Antibody variants against a DUF2716 domain-containing protein

The target is a DUF2716 domain-containing protein from Streptomycetaceae: MGEPRRPEESPLFAPFAELVRVAHAEPLLRQLYPWTGMWELHFSRCTEIRHTWDIPYIGTLGDGRYCVEGPCRTSPRIAETDNAQAAVTIVIDHLPPHCGPAFIGNAEELAAYERAQDSR

The starting antibody Fv, numbered sequentially along each chain, is: VH: EVQLVQSGAEVKKPGASVKVSCKASGYTFTYFFMHWVRQAPGQGLEWIGGIDLFFDTPYYRRKFQGRVTMTADTSTSTVYMELSSLRSEDTAVYYCAREGEGGPGQNKGLDYWGQGTLVTVSS VL: DVQVTQSPSSLSASVGDRVTITCRSSQSIDDYDGYNTLSWYLHKPGKAPQLLIYDISNRASGVPDRFSGSGSGTDFTLTISSLQPEDFATYYCLQDLDQIITFGQGTKVEIK

Structure prediction before any mutation:
């Protein structure tokens, strides 16, 4: 039988911690700015709020599985996976072209920077 | 039982700094976002900023950028907010508040709050 | 920056009255690609704020069913179906737009 789960502990804690550990092992994701909310792991191309919303994010399902969503909140779900590595692989496959280290600034500043680069 | 216990009231002079603590118990500290909110006399609630305790990354309202620092000590489950270059308009009750969990993709708002810390700035 | 405006600023009502408080945001909740949600809080002098409604319409644990929230787009409503003596307080809406939190200015409810 095992011990009763502590009242404050969510069944999402262990799957989410595993997800973060798996994502941290990936060099392409480590260069991005990670943030969390509502048991989701997001990756931003900039370091300050408001963050970018152009990379899929990973949510935890109540049964220990994962879902890959986005890049926008209104986008259809991309996939459901049985393990964190599969979800992380999908995110890597959907990174924007030439996705480099996170820009120091917010999303509006990044957009302005990118427009200036394009006009050259 | 989830509890957020804040440090005691402070009296400071203009130009000084104050560091308010918020000790959490009854849950896994690093899995929840922590916010700081204040209320000046006769005013409404004002958000100061927050900290993602899983990644130890603070986010500040632009008004406070450069004057506020939010940090955490995971070994004591304590969040700190330090506000520098104090002015009389910084006189307020300061609250810490935890962002609740509602399940995947669902935010439960600020579900638990500290008791508040009165900071008085006067000469 | 998002502007959040509550109406009215204050009201007086009798026990048993239906009370309606509105919150209007300058940013439509439906027109944003990221997180954009609204919650409601009760605040009494000398006490910490208390969560009432999260994610527009979900009642927080332990909150009586006389409290309800609704809305979409830019317009949101907190309703107290039958005001009780303990409901004397200031009520705040909160909009969370991508980790940027904005409170409404508050609505003081006085029991006549």
């Amino acid at each position: 039988m095992g011990e009763p789960r502590r009242p404050e502990e969510s069944p999402l804690f262990a799957p989410f911690a595993e997800l973060v550990r798996v994502a941290h092992a990936e060099p392409l994701l480590r260069q991005l700015y990670p943030w969390t909310g509502m048991w989701e792991l997001h990756f931003s191309r900039c370091t300050e709020i408001r963050h970018t919303w152009d990379i899929p994010y990973i949510g935890t399902l109540g049964d220990g599985r994962y879902c890959v969503e986005g890049p926008c909140r209104t986008s259809p779900r991309i996939a459901e996976t049985d393990n964190a590595q599969a979800a992380v692989t999908i995110v890597i496959d959907h990174l924007p072209p030439h996705c480099g280290p996170a820009f120091i600034g917010n999303a509006e500043e990044l957009a302005a920077y990118e427009r200036a680069q394009d006009s050259r | 039982e989830v509890q957020l216990v804040q440090s005691g009231a402070e009296v400071k002079k203009p130009g000084a700094s104050v560091k308010v603590s918020c000790k959490a118990s009854g849950y896994t500290f690093t899995y929840f976002f922590m916010h700081w909110v204040r209320q000046a006399p006769g005013q409404g609630l004002e958000w100061i900023g927050g900290i993602d305790l899983f990644f130890d990354t603070p986010y500040y309202r632009r008004k406070f950028q450069g004057r506020v620092t939010m940090t955490a000590d995971t070994s004591t489950s304590t969040v700190y907010m330090e506000l520098s270059s104090l002015r009389s308009e910084d006189t307020a009750v300061y609250y810490c508040a935890r962002e609740g969990e509602g399940g995947p993709g669902q935010n439960k708002g600020l579900d638990y709050w500290g008791q508040g810390t009165l900071v008085t700035v006067s000469s | 920056d998002v502007q959040v405006t509550q109406s009215p600023s204050s009201l007086s009502a009798s026990v048993g009255d239906r009370v309606t408080i509105t919150c209007r945001s300058s940013q439509s909740i439906d027109d944003y690609d990221g997180y954009n949600t609204l919650s409601w809080y009760l605040h009494k002098p000398g006490k910490a704020p208390q969560l009432l409604i999260y994610d527009i319409s979900n009642r927080a644990s332990g909150v009586p069913d006389r409290f309800s929230g609704s809305g979409s787009g830019t317009d949101f409503t907190l309703t107290i179906s039958s005001l009780q003596p303990e409901d004397f307080a200031t009520y705040y809406c909160l909009q969370d737009l991508d980790q940027i939190i904005t409170f409404g200015q508050g609505t003081k409810v006085e029991i006549k």

Every structure and binding effect described here is predicted by computation rather than measured.

The first variant, light-chain D33W, ranks lower than the starting design, which remains the reference. Asp33 rests against target Cys72 and makes a backbone-to-backbone hydrogen bond with target Arg73. With tryptophan, the complex cannot be modelled reliably, so there are no new contacts to compare. The large ring may be hard to fit where the two backbones meet.

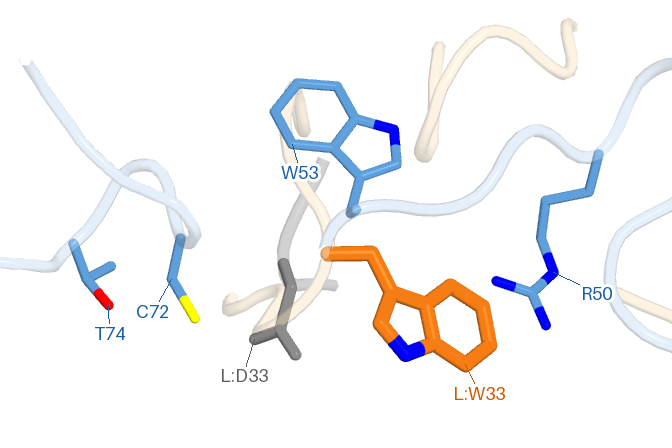
Light-chain D33W is shown with the old side chain in gray, the new one in orange, and target Arg50, Trp53, Cys72 and Thr74 in blue. The close-ups each come from a single predicted structure, whose polar contacts are dashed; only those that persist from model to model count as bonds in the text.

Light-chain L97Y ranks about level with the reference and is not kept. Leucine only grazes target Arg50, whereas tyrosine lies against it and forms a hydrogen bond. Light-chain Gln99 also gains a hydrogen bond to target His51. Added contacts need not improve a design, perhaps because polar groups must give up bonds to water to make them.

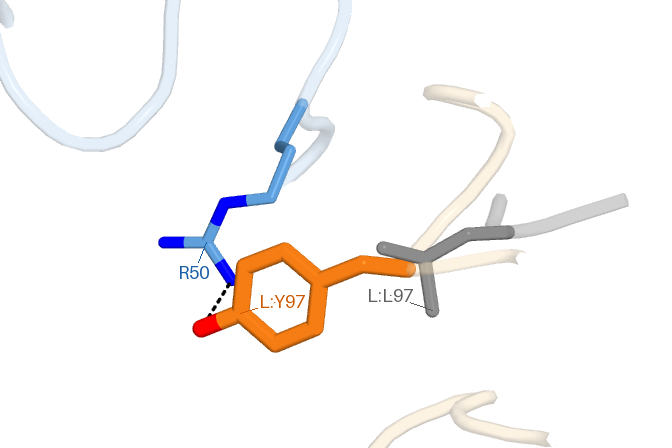
Light-chain L97Y is shown beside target Arg50.

With heavy-chain Y31D, the design ranks lower. Tyr31 sits against target Phe13 and Trp39, while the aspartate variant has no dependable placement on the target. A plausible reading is that a charged carboxylate suits these nonpolar rings poorly. The reference stays as it is.

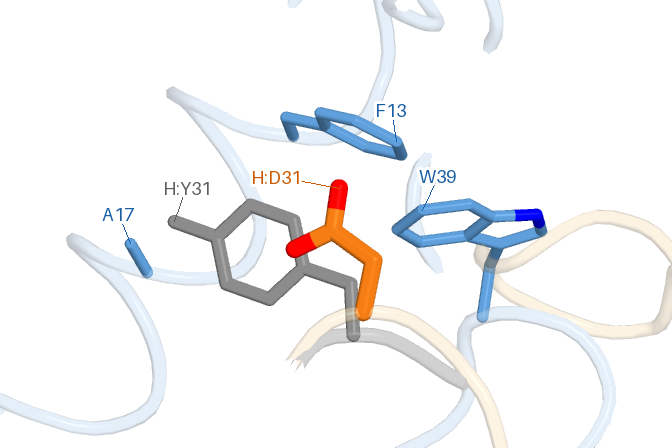
Heavy-chain Y31D is overlaid on the earlier design's pose, with target Phe13, Ala17 and Trp39.

Heavy-chain Q106S leaves the ranking essentially unchanged, and glutamine is retained. Both side chains merely brush target Met38, which suggests that this CDR-H3 position gains little from glutamine's extra length.

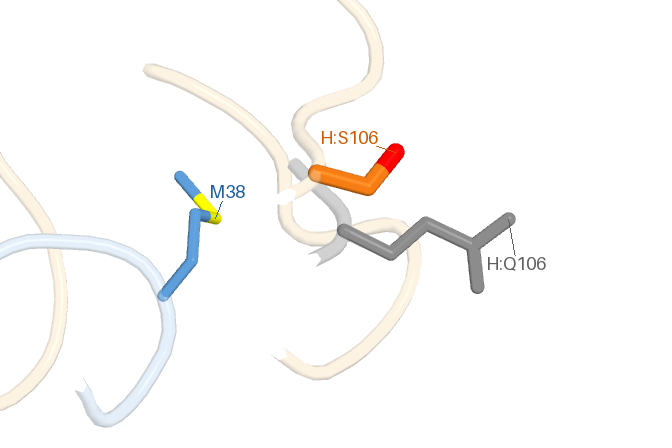
Heavy-chain Q106S appears next to target Met38.

The light-chain D98L variant ranks lower and is set aside. In CDR-L3, Asp98 lies against target Arg50 and Trp53 and hydrogen-bonds to the tryptophan. Leucine is similar in size, but its side chain can neither accept that bond nor complement arginine's positive charge. This may explain the result, although the variant's modelled complex is too uncertain to confirm it.

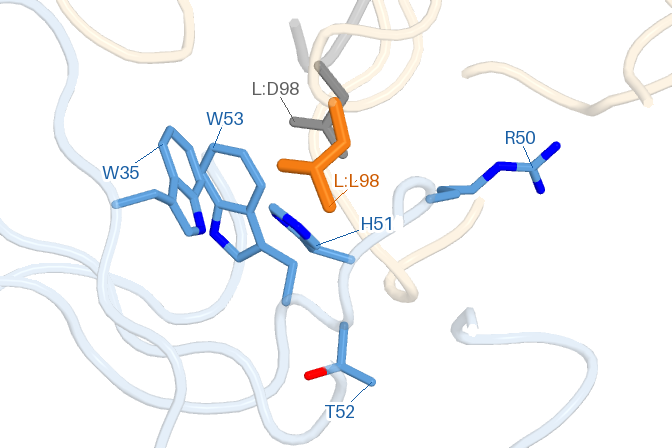
Light-chain D98L is shown among target Trp35, Arg50, His51, Thr52 and Trp53.

Heavy-chain G26R ranks higher and becomes the reference. This CDR-H1 position is at the edge of the interface, where glycine and arginine alike make only glancing contact with target Glu8. The contacts therefore do not explain the gain. Longer-range attraction to the glutamate is possible, but no salt bridge appears.

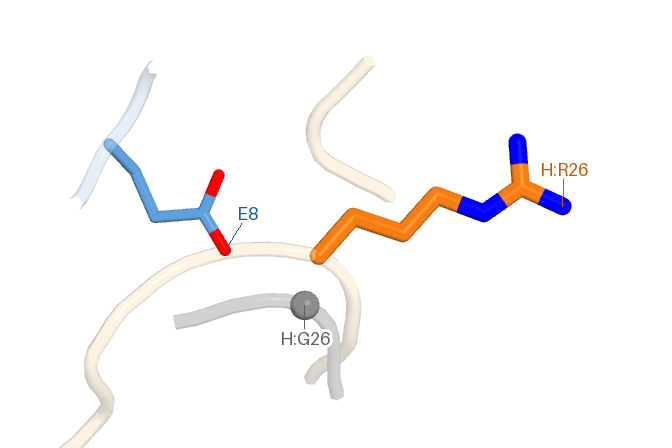
Heavy-chain G26R is drawn with target Glu8.

Adding heavy-chain F33Y gives a variant that ranks far higher. Phe33, also in CDR-H1, has no consistent contact with the target, whereas tyrosine hydrogen-bonds to the backbone of target Thr36. The change adds only a hydroxyl, so the ring probably already sits where it can present that group with little rearrangement. The reference now carries both G26R and F33Y.

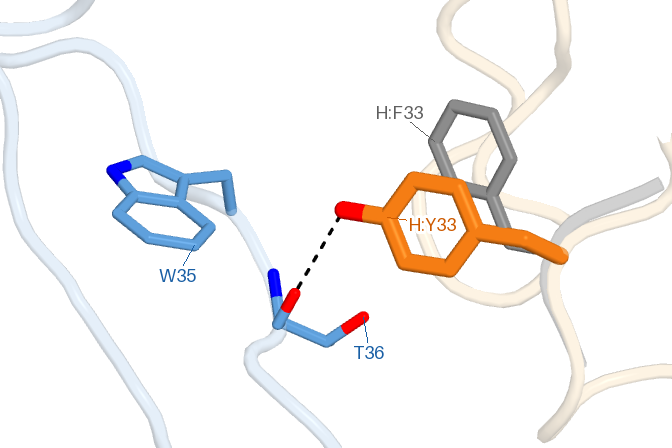
Heavy-chain F33Y is shown with target Trp35 and Thr36.

Against this reference, heavy-chain P104D ranks far lower and is dropped. Pro104 in CDR-H3 rests on target Leu12, while aspartate finds no lasting partner. Neighbouring heavy-chain Gly105 also loses its backbone hydrogen bonds to target Met38 and Glu40. Proline restricts the backbone, so it may hold the loop in a shape that allows those bonds.

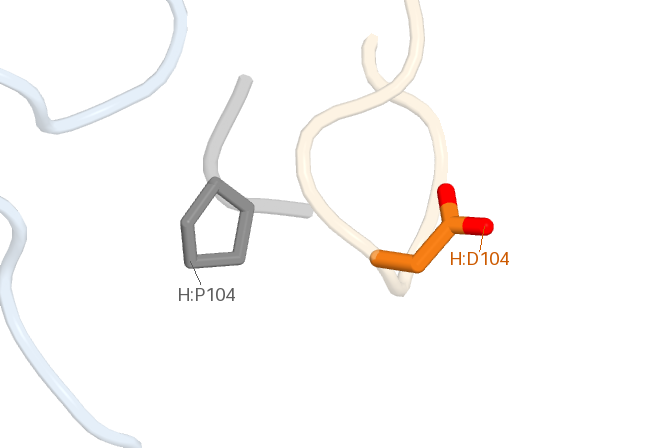
Heavy-chain P104D is shown with the old binder overlaid on the new pose and no target residue near enough to draw.

At the same position, heavy-chain P104F ranks far lower, so proline stays. Phenylalanine preserves the contact with target Leu12, yet heavy-chain Gly105 again loses its bond to target Met38. Farther away, heavy-chain Tyr59 parts from target Tyr33 and His51, and heavy-chain Trp47 meets target Ile49. Nonpolar contact alone seems unable to replace proline's effect on the loop.

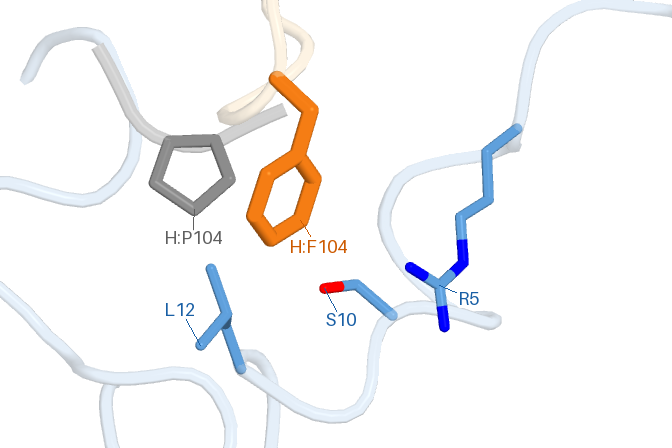
Heavy-chain P104F is shown with the old binder overlaid on the new pose, near target Arg5, Ser10 and Leu12.

The heavy-chain Q106F variant ranks far lower and is discarded. Like glutamine, phenylalanine hardly reaches target Met38, so the differences lie elsewhere. Heavy-chain Thr28 and Tyr31 gain contact with target Pro7, and Thr28 hydrogen-bonds to target Glu8. Meanwhile, heavy-chain Gly105 loses its bond to target Glu40, and heavy-chain Tyr59 leaves target Tyr33 and His51. Since serine is tolerated here, the bulky ring may disturb how the loop sits.

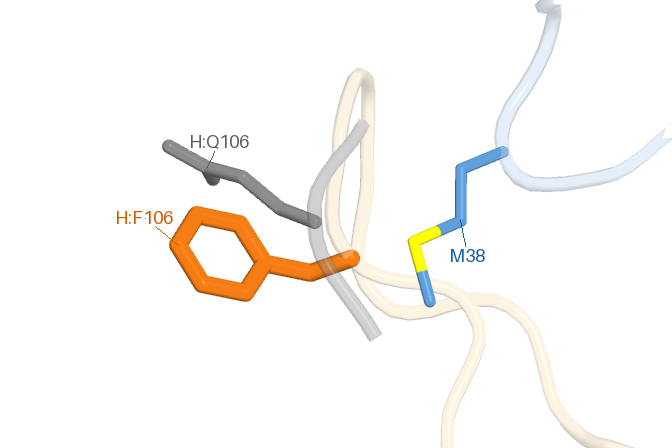
Heavy-chain Q106F appears beside target Met38.

Heavy-chain T57I, in CDR-H2, ranks far lower than the reference, which stands. Either side chain touches target Tyr33. With isoleucine, however, heavy-chain Asp52 loses its hydrogen bond to the backbone of target Thr36, and heavy-chain Tyr59 loses target Tyr33 and His51. Threonine's hydroxyl or smaller size may help keep this loop aligned with the target strand.

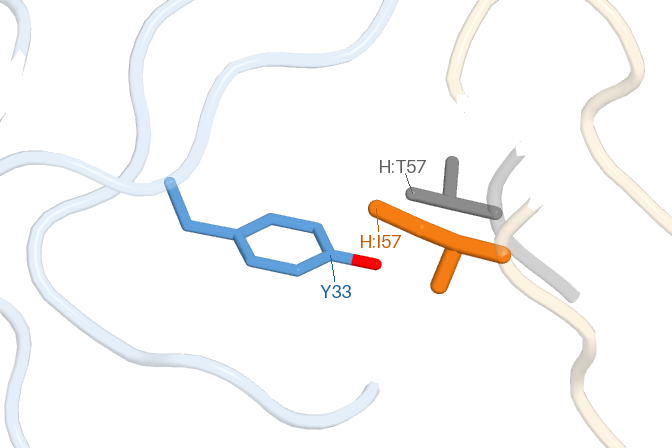
Heavy-chain T57I is drawn with target Tyr33.

With heavy-chain Y59N, the ranking stays about the same, and the change is not carried forward. Tyr59 spans target Tyr33, Ile49 and His51, whereas asparagine reaches only Ile49. Heavy-chain Arg62 gains a salt bridge to target Glu109, which may compensate. Alternatively, the lost contacts matter little, so their disappearance in earlier variants need not explain those outcomes.

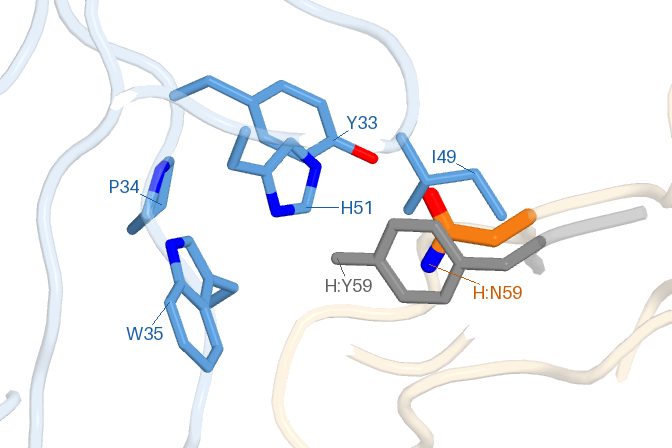
Heavy-chain Y59N is shown among target Tyr33, Pro34, Trp35, Ile49 and His51.

Heavy-chain P104N ranks far lower and is not adopted. Asparagine gives up proline's contact with target Leu12 and only skims target Glu40 and Arg73, while heavy-chain Gly105 loses a backbone hydrogen bond to that arginine. Charged, aromatic and neutral polar replacements all disrupt bonding at Gly105, supporting the inference that proline shapes the loop.

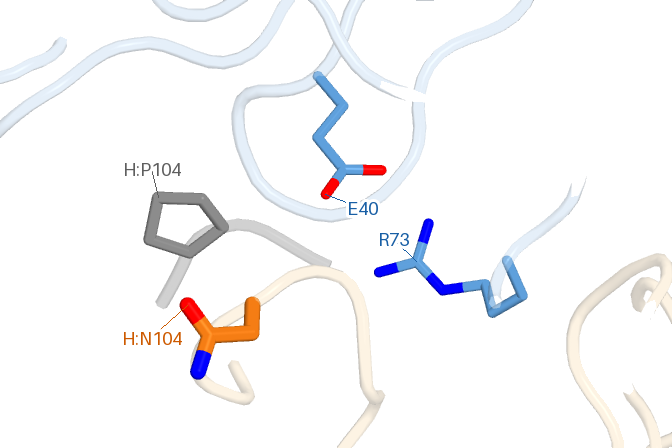
Heavy-chain P104N is shown with the old binder overlaid on the new pose, alongside target Glu40 and Arg73.

The heavy-chain Y31V variant ranks higher and takes over as the reference. Tyrosine contacts target Phe13 and Trp39 and, in the outgoing reference, hydrogen-bonds to the Phe13 backbone. Valine keeps only the Trp39 contact, but adjacent heavy-chain Phe32 now settles against target Met38. A compact nonpolar residue may let CDR-H1 fit more closely without the charge that aspartate brings to this position.

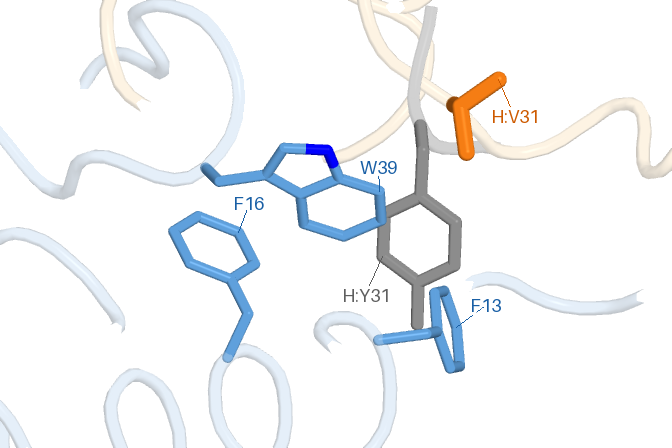
Heavy-chain Y31V appears with target Phe13, Phe16 and Trp39.

Heavy-chain F55L ranks lower, so phenylalanine is retained. Both residues fit against target Val20, Pro34, Trp35, Thr36 and Leu41. Elsewhere, heavy-chain Phe54 and Tyr59 lose touch with target Thr36 and His51, respectively, and heavy-chain Gly102 loses its backbone hydrogen bond to target Trp39. In exchange, heavy-chain Trp47 meets target Ile49, and the heavy-chain Pro58 backbone bonds to target Tyr33. The broad ring may fill this largely nonpolar patch better than leucine does.

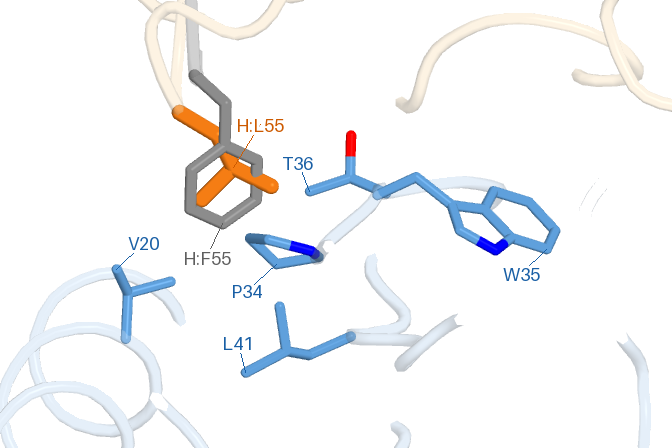
Heavy-chain F55L is shown among target Val20, Pro34, Trp35, Thr36 and Leu41.

With light-chain Y35N, the design ranks lower and the reference holds. Tyr35 nestles among target Trp35, Gly37, His42, Trp53 and Arg73, hydrogen-bonding to target Glu40, His42 and the Gly37 backbone. Asparagine offers just a hydrogen bond to Arg73 and is probably too short to fill the site. Heavy-chain contacts shift as well: Tyr33, Glu101 and Gly105 gain interactions along target Thr36 to Met38, while Phe32 loses target Met38 and Trp39, and Gly102 loses its bond to that tryptophan.

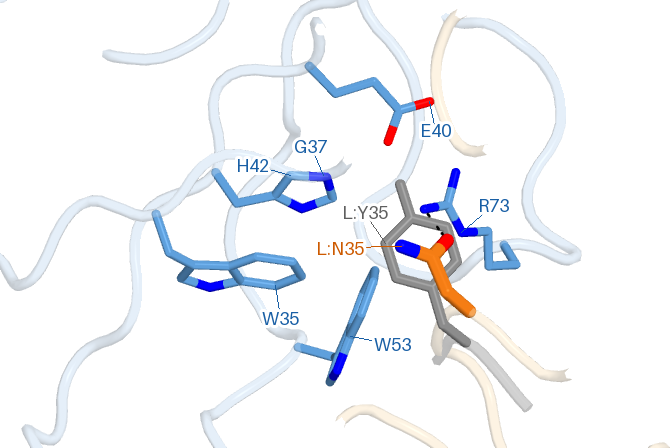
Light-chain Y35N is drawn with target Trp35, Gly37, Glu40, His42, Trp53 and Arg73.

The best design overall carries heavy-chain G26R, Y31V and F33Y. It ranks far higher than the start, and its interface is predicted with confidence.

Its sequence is: VH: EVQLVQSGAEVKKPGASVKVSCKASRYTFTVFYMHWVRQAPGQGLEWIGGIDLFFDTPYYRRKFQGRVTMTADTSTSTVYMELSSLRSEDTAVYYCAREGEGGPGQNKGLDYWGQGTLVTVSS VL: DVQVTQSPSSLSASVGDRVTITCRSSQSIDDYDGYNTLSWYLHKPGKAPQLLIYDISNRASGVPDRFSGSGSGTDFTLTISSLQPEDFATYYCLQDLDQIITFGQGTKVEIK

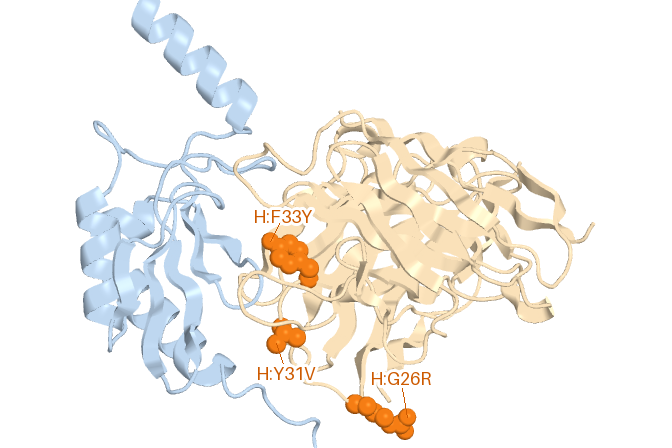
The whole final complex is shown with the target in pale blue, the binder in pale orange, and side chains that differ from the start as orange spheres.

Against this target, the predictions favor hydrogen bonds to the stretch from Thr36 to Glu40, surrounded by well-fitted nonpolar contacts. On the heavy chain, that means tyrosine at 33 to reach the target backbone, a compact nonpolar residue at 31 beside target Trp39, and phenylalanine at 55 near target Val20 and Leu41. Heavy-chain Pro104 and Thr57 are strongly preferred, apparently for loop shape, and Arg26 helps for reasons the contacts leave open. On the light chain, the predictions favor Tyr35 for its reach and hydrogen bonds, Asp33 by target Cys72, and Asp98 by target Arg50 and Trp53.

Heavy-chain Asn59 and Ser106 and light-chain Tyr97 are tolerated without benefit. The predictions argue against replacing heavy-chain Pro104, placing a negative charge at heavy-chain 31 or a bulky ring at heavy-chain 106, and trading either of those light-chain aspartates for a hydrophobic side chain.